User: How does a small helical protein hold a patch that is greasy in the middle and positively charged at the rim? The target is an LSM domain-containing protein from Planctomycetota, and the binder is a 94-residue minibinder. Here are the starting sequences.
Target: MGRSVEESLVEELAGLVGRPVVLDTAGSVVYLGTLLKISGAGFWLGDADLHDTSEGHATKEGYILEAKNVGIRVNRKHLFVLRSAVISLSALEDVSDS
Starting binder: SWTKKQIQQLFNELVDGFEEALARFDWGGDSDLMFAVMEKAEPNVEILLLKYLKEGSVTEADIKKLFPELTDAQVKKLYETFVSIVKKFKARNN

Modelled complex:
Amino acid sequence: MGRSVEESLVEELAGLVGRPVVLDTAGSVVYLGTLLKISGAGFWLGDADLHDTSEGHATKEGYILEAKNVGIRVNRKHLFVLRSAVISLSALEDVSDS
Amino acid sequence: SWTKKQIQQLFNELVDGFEEALARFDWGGDSDLMFAVMEKAEPNVEILLLKYLKEGSVTEADIKKLFPELTDAQVKKLYETFVSIVKKFKARNN
């Protein structure tokens, strides 16, 4: 695989390293945690929350906003998330109230 | 023989393949061990690839020495990953 596209994407995402992030998926699962490293296979998270919203009352959006406001409910010390599982990545602090 | 760009591409594919394989192993909930072993993927793939380029082969024993934490079945899985990626890379680059 060529490095130019992935290198550019990695460089844009490198500013998130060390920060709390949200990794969203196509399904009901969301990953929250401190982004420790981005590698070719995926995302290395510390102090992470692996959360399945399928059986709760909160939407993904509501759950993420609560985490922004009161902190991540850590249930994994370390969590590796495969790149293929993630549809979007954002800083938790950038999550909008609206 | 392969160019420097081709060798770098193969290296990146091998590292990605090893990280994915390691992440899928059953670590019994020991995420510290999982991360410690996964962090070895890049430097250990470099060693294995350099051996492959110099000697034409890599063995399960080579992998076991670099990943002593793994069971023989897990070592075999990494070996199969290495061979598969190299085989596909050869087919792609004639």

Expert: That is the problem here. The target offers W44, L45, F80 and L82 on its strands, with K37, K77 and H78 close by and a tight loop at G40 and A41. A binder has to cover the greasy part and still satisfy the polar edge. The starting binder does this with helices 1 and 2. Everything we discuss, structures and outcomes alike, is computed by comparing a structure prediction model's scores for the interface; none of it is measured.

User: Let's begin with the triple mutant E19L, E39Q, L50K. Is it likely to make the binder stickier toward the target?

Expert: No, predicted binding is about unchanged, so the start remains the running best. On helix 1, E19 H-bonds to the target's S39, while L19 packs against A41 and W44 instead. On helix 2, residue 39 stays on W44 as E or Q, and residue 50 touches nothing either way. Perhaps the new greasy contact offsets the lost H-bond.

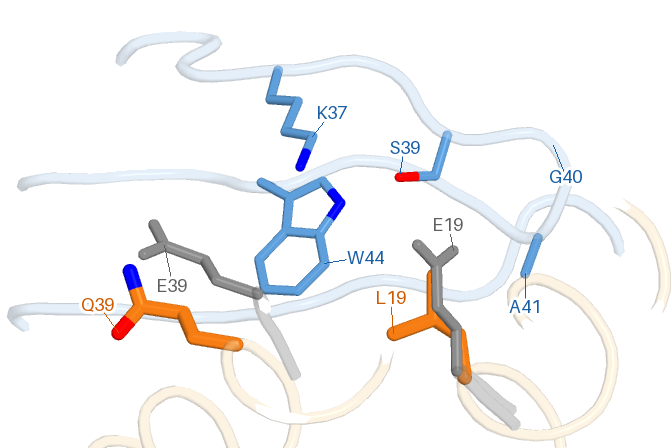
Close-up of E19L and E39Q, old side chains gray and new ones orange, with target residues K37, S39, G40, A41 and W44 in blue. The close-ups each come from a single predicted structure, whose polar contacts are dashed; some don't hold up in repeat predictions, and the text doesn't count them.

User: Does the double mutant Q9E, V83L leave binding unchanged?

Expert: Yes, it is predicted to be about the same, and the running best stands. Q9 is on helix 1 and V83 on helix 4, and neither has a steady target contact before or after its mutation. Both changes are also modest in size, so little at the interface is disturbed.

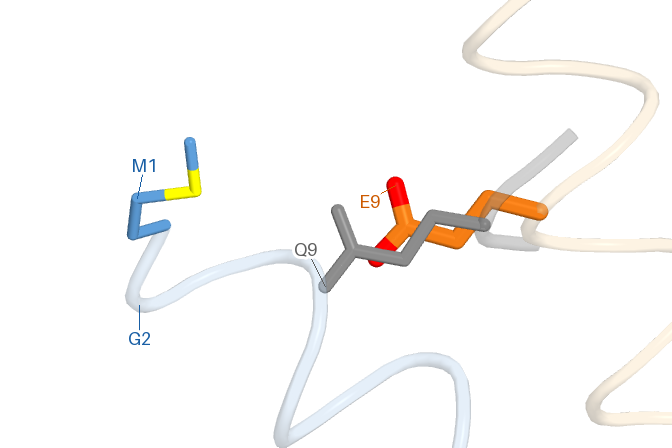
Close-up of Q9E, with target residues M1 and G2.

User: We are deciding which designs to keep. Should the mutant with E13F, E19R and E39A bind worse than the running best?

Expert: Yes, much worse by prediction, so it is not carried forward. In the running best, E19 H-bonds to S39 and E39 lies against W44, while E13, also on helix 1, touches nothing steadily. The mutant has no reliable predicted placement, so its new contacts can't be read. One possible factor is that E19R puts a positive charge on a side of the binder that faces a lysine-bearing target.

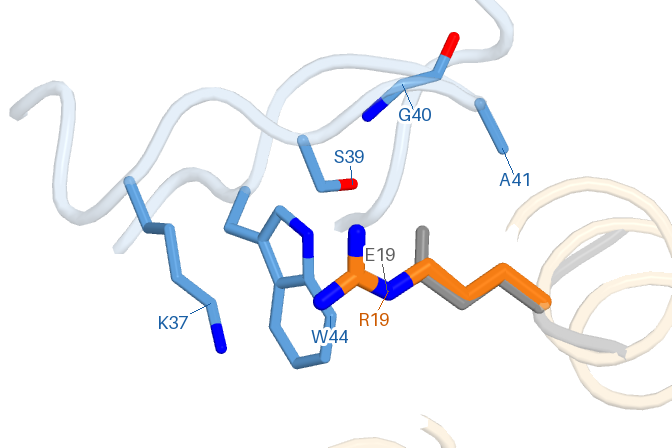
Close-up of E19R laid onto the earlier design's pose, with target residues K37, S39, G40, A41 and W44.

User: Would E13M together with F35T help or hurt the interaction with the target?

Expert: Hurt, and badly, according to the prediction; the running best is kept. F35 sits on helix 2 and covers W44, H78, L79 and F80, the broadest contact in the starting interface. E13 has no steady contact to lose. The model can't place this mutant with confidence, probably because threonine is too small and too polar to replace an aromatic ring there.

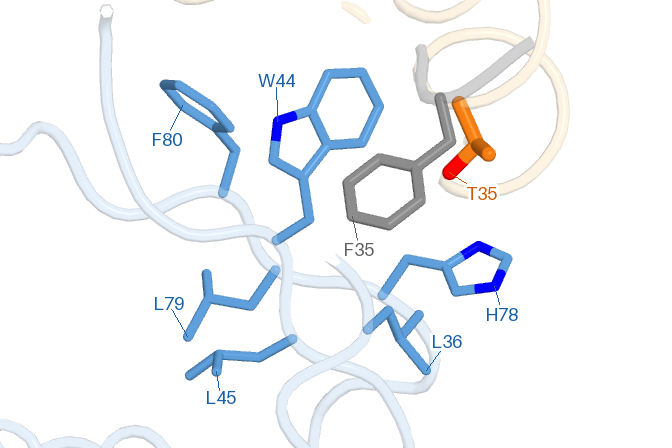
Close-up of F35T laid onto the earlier design's pose, with target residues L36, W44, L45, H78, L79 and F80.

User: What consequence do D16Q, S31Q and M38L, made together, have for binding?

Expert: Binding becomes much weaker in the prediction, and the running best stays. The contacts can be read this time. Q16 on helix 1 still packs on G40 and adds A41, and L38 on helix 2 keeps W44 and F80. Q31, however, leaves H78 for R76, E20 trades L82 for A41, and D32 stops packing on K77. The longer side chain at 31 may push the helix off its best fit, but these shifts don't fully explain so large a drop.

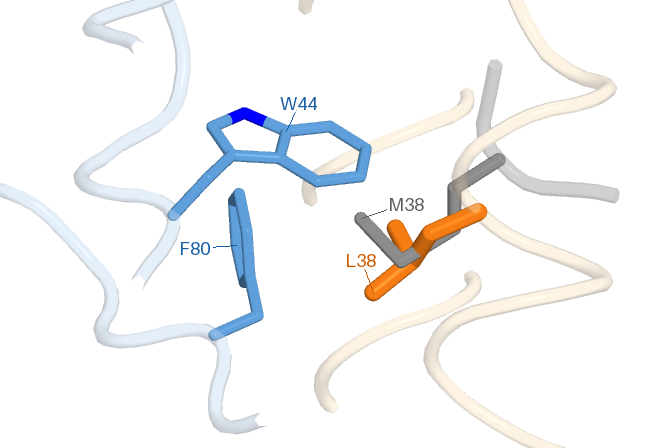
Close-up of M38L, with target residues W44 and F80.

User: Any binding benefit from E13D plus E19D?

Expert: None; the pair is a predicted liability, plainly worse though not a collapse, and it is dropped. D13 makes no steady contact, just like E13. At 19, the H-bond to S39 gives way to a faint brush with S39 and A41. Aspartate carries the same charge on a shorter side chain, so lost reach is the likely reason.

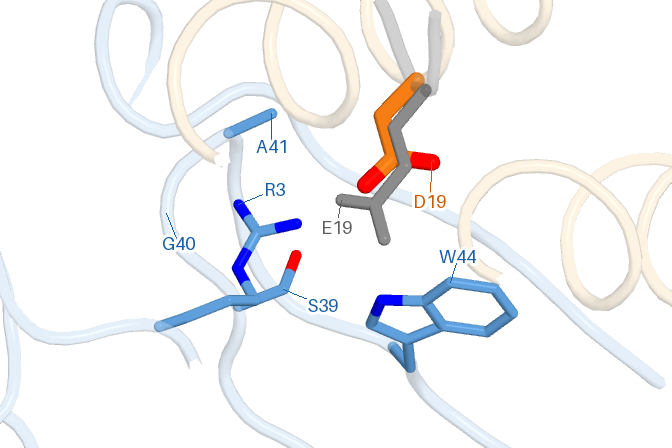
Close-up of E19D, with target residues R3, S39, G40, A41 and W44.

User: Is the mutant with E19Q, F35Y and E39D likely to be stickier?

Expert: No, likely far less sticky, so the running best is unchanged. E19 gives up its acid, E39 is shortened beside W44, and F35 gains a hydroxyl where it meets W44, H78, L79 and F80. No trustworthy pose emerges. Burying that hydroxyl in a greasy contact may be costly, though the three mutations can't be separated.

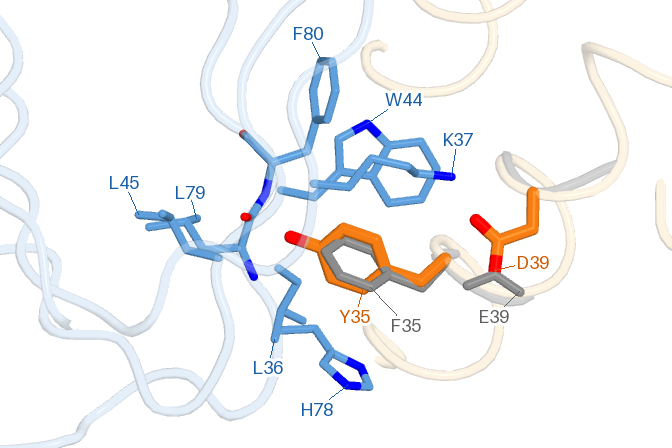
Close-up of F35Y and E39D laid onto the earlier design's pose, with target residues L36, K37, W44, L45, H78, L79 and F80.

User: Do E19R, S31Y and M38Y leave binding unchanged?

Expert: No, predicted binding goes down sharply, and the mutant is set aside. S31 is a small residue against H78, and M38 packs on W44 and F80; both become tyrosine, while E19 loses its H-bond to S39. The predicted complex is too uncertain to show new contacts. Two bulky rings on one helix face may simply not fit.

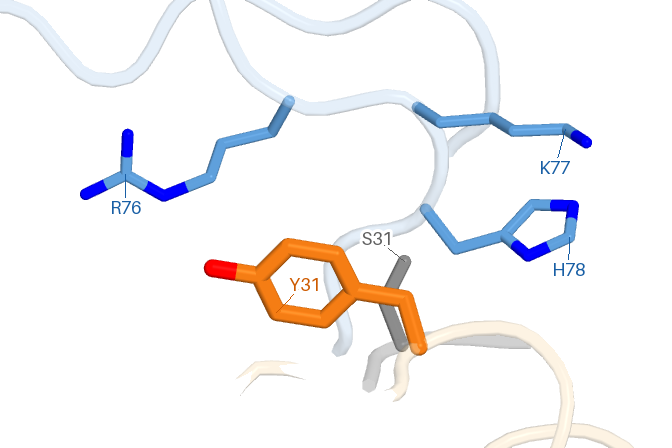
Close-up of S31Y laid onto the earlier design's pose, with target residues R76, K77 and H78.

User: For the keep list: should D16V, A23M, E39I bind worse than the running best?

Expert: Yes, far worse by prediction, so the running best holds. D16 packs on G40, A23 on F80 and E39 on W44. With all three changed, the model gives no dependable placement. A23 is a tiny side chain facing a large ring, so the extra bulk of methionine could be one cause among three.

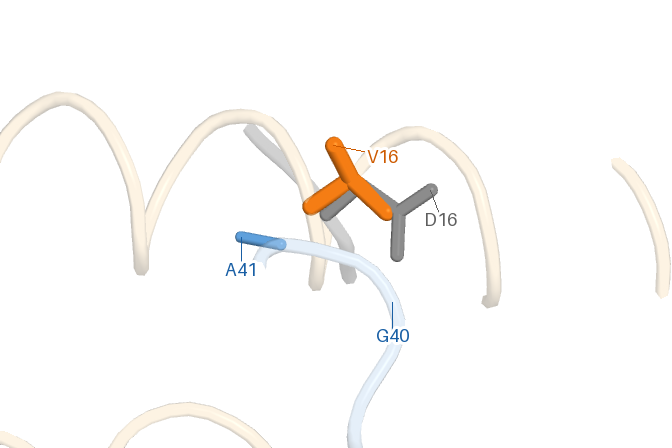
Close-up of D16V, with target residues G40 and A41.

User: Would A23M with F35N help or hurt?

Expert: Hurt, again severely in the prediction, and nothing is carried forward. A23 loses its compact fit on F80, and F35 loses the ring that spans W44, H78, L79 and F80. The pose can't be trusted. Asparagine is small and polar, a poor expected match for that greasy surface.

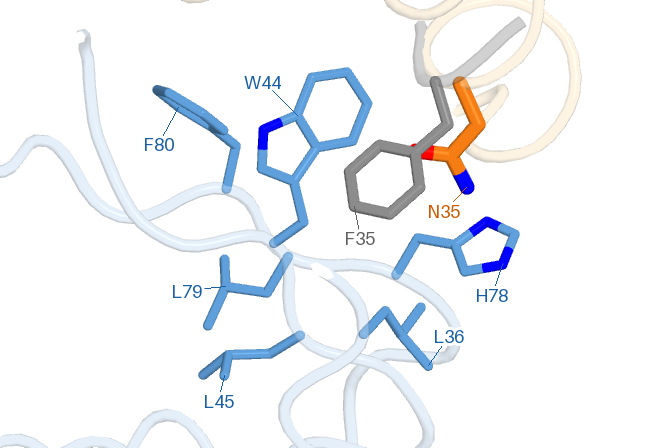
Close-up of F35N laid onto the earlier design's pose, with target residues L36, W44, L45, H78, L79 and F80.

User: What do E19G and E39K do to binding?

Expert: They are predicted to make it much weaker, so the running best remains. E19's H-bond to S39 and E39's packing on W44 are the contacts at stake, and the mutant has no confident arrangement to replace them. Glycine has no side chain to offer either an H-bond or packing, which may be part of the loss.

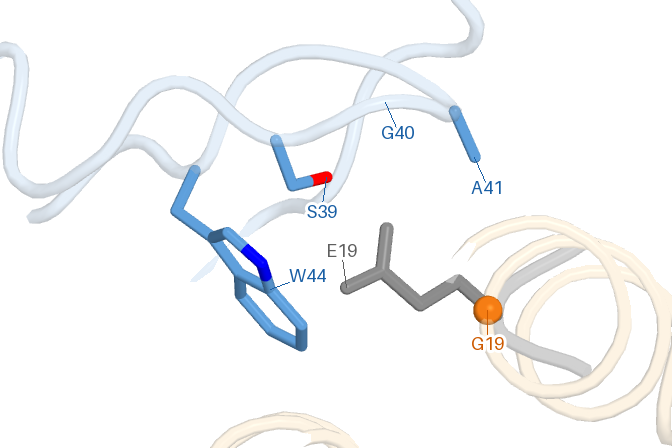
Close-up of E19G, with target residues S39, G40, A41 and W44.

User: Any benefit from T3S, L33F and E39Q together?

Expert: Yes, a predicted benefit, and this mutant becomes the running best. S3, in a loop, and F33, on helix 2, make no steady target contact, and Q39 only grazes W44. The pose shifts: A23 and R24 now reach L82, and the D32 side chain H-bonds to the backbone of H78, while D32's salt bridge to K77 and S31's packing on H78 disappear. The E19L, E39Q, L50K mutant shows those same shifts without a gain, so the contacts don't explain the improvement.

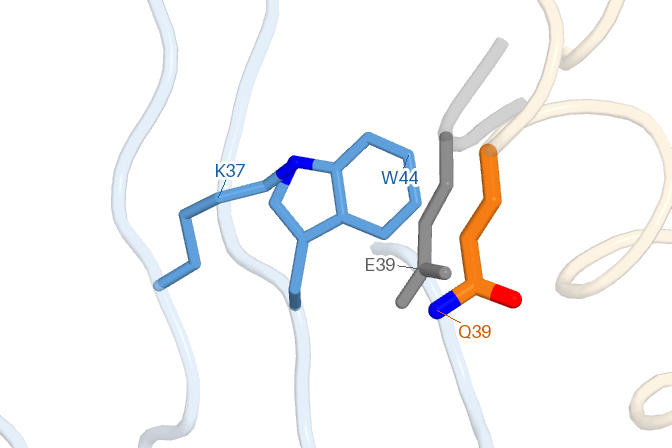
Close-up of E39Q, with target residues K37 and W44.

User: On that new background, are E19A and D32L likely to make the binder stickier?

Expert: No, likely far less sticky, so they are discarded. In the running best, E19 now forms a salt bridge with the target's R3, H-bonds to S39 and packs on W44, while D32 H-bonds to H78. The mutant's pose is unreliable. Leucine at 32 can't make a side-chain H-bond, and alanine at 19 is too short to offer much, so both may contribute.

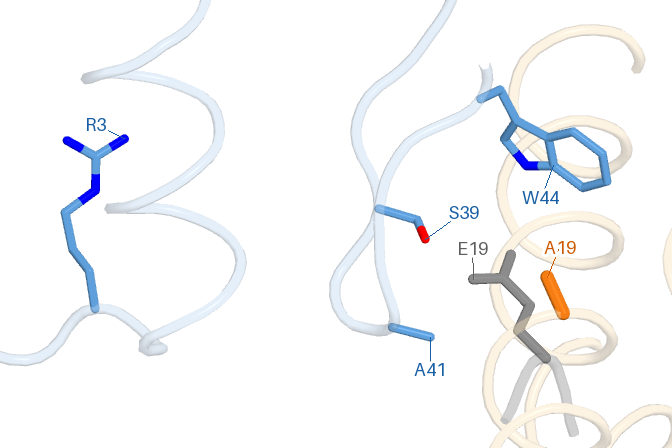
Close-up of E19A, with target residues R3, S39, A41 and W44.

User: Does M34F plus M38Y leave binding unchanged?

Expert: No, it is predicted to fall steeply, and the running best stays. Both methionines are on helix 2: M34 packs on F80, and M38 on F80 and W44. No settled pose comes back. Rigid rings may fit less easily here than flexible methionines.

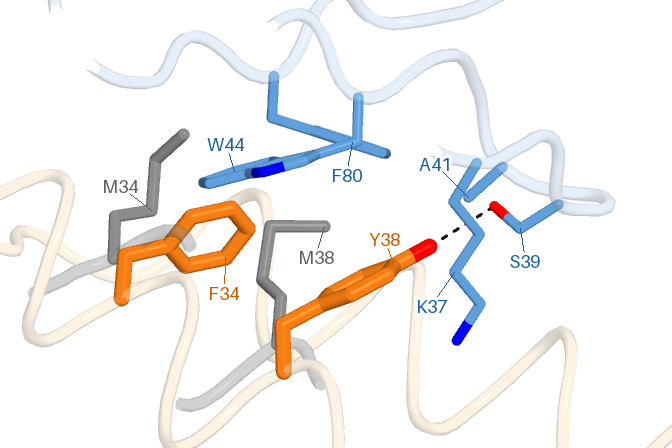
Close-up of M38Y and M34F, with target residues K37, S39, A41, W44 and F80.

User: Should the Q8M, F11V mutant bind worse than the running best?

Expert: No, about the same by prediction, so the running best isn't replaced. On helix 1, the Q8 side chain H-bonds to the backbone of G2, and F11 packs on M1, G2 and R3. Both mutations give up those contacts, which suggests that the target's first few residues add little to binding.

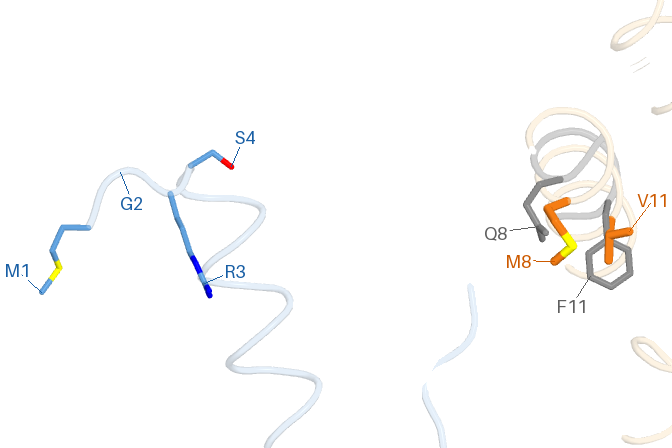
Close-up of F11V and Q8M, with target residues M1, G2, R3 and S4.

User: Would E19L combined with M34Q help or hurt?

Expert: Help, by prediction, and the pair joins the running best. L19 gives up the links to R3 and S39 but packs on A41 and W44, while Q34 only skims F80. Elsewhere, the D16 side chain H-bonds to the backbone of G40, and E42 forms a salt bridge with K37. A greasy side chain beside W44 is a sensible match, but the pair doesn't show which mutation matters.

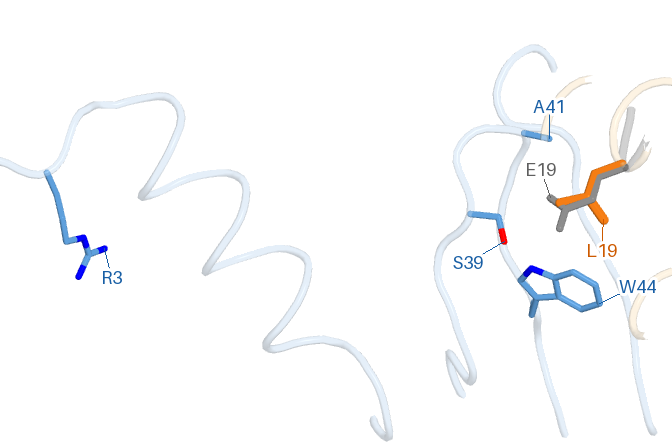
Close-up of E19L, with target residues R3, S39, A41 and W44.

User: What consequence do R24N, D32Q and E42D have for binding?

Expert: Binding becomes much weaker in the prediction, and the running best is retained. R24 packs on L82 and H-bonds to S84, D32 H-bonds to the backbone of H78, and E42 pairs with K37. The mutant has no confident pose. R24N and E42D shorten their side chains and D32Q removes a charge, so the polar edge is probably held less well.

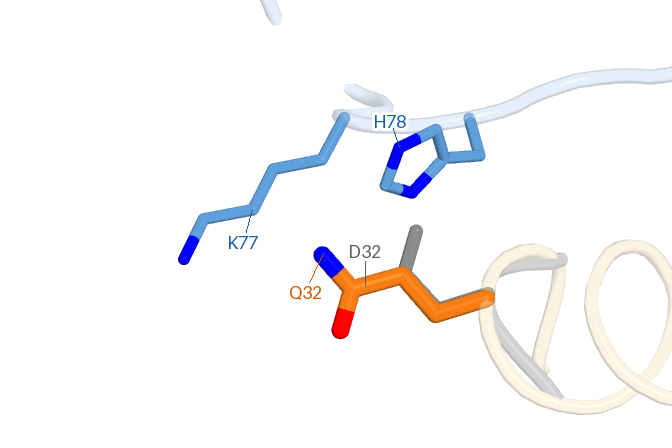
Close-up of D32Q laid onto the earlier design's pose, with target residues K77 and H78.

User: So which design comes out best, and what does this target want from a binder?

Expert: The best is the running best as it now stands, with T3S, E19L, L33F, M34Q and E39Q. It is predicted to bind far better than the start, with a confident interface.
Best binder: SWSKKQIQQLFNELVDGFLEALARFDWGGDSDFQFAVMQKAEPNVEILLLKYLKEGSVTEADIKKLFPELTDAQVKKLYETFVSIVKKFKARNN

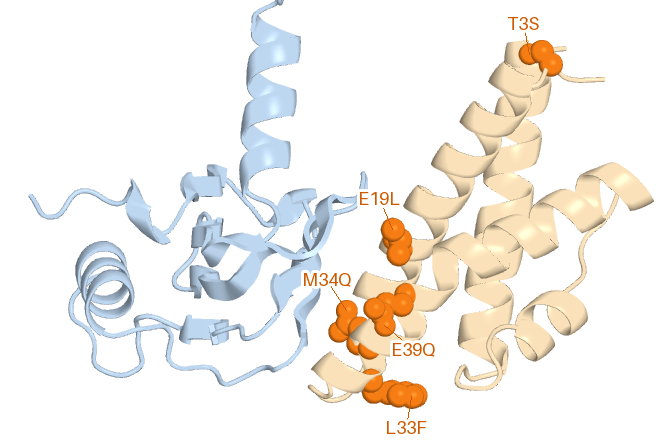
The whole final complex, target pale blue and binder pale orange, with the side chains that differ from the start as orange spheres.

The predictions favor a greasy core with a polar rim. At the core, they favor phenylalanine at 35, since T, Y and N all appear in failing mutants, and methionine at 38, where L and Y do too. Position 23 seems to want something small; both mutants with methionine there fail. Position 19 accepts leucine against A41 and W44, while D, R, Q, G and A there all come with losses.

At the rim, they favor acids at 16, 32 and 42, near G40, H78 and K37, and arginine at 24, near L82 and S84. Position 39, beside W44, tolerates glutamine, whereas A, D, I and K appear only in failing mutants. Bulk at 31 is best avoided, and contacts with the target's first residues look dispensable.

Nearly all of these mutations were tested in company, so each position's share remains uncertain, and whether any of these designs truly binds is unknown.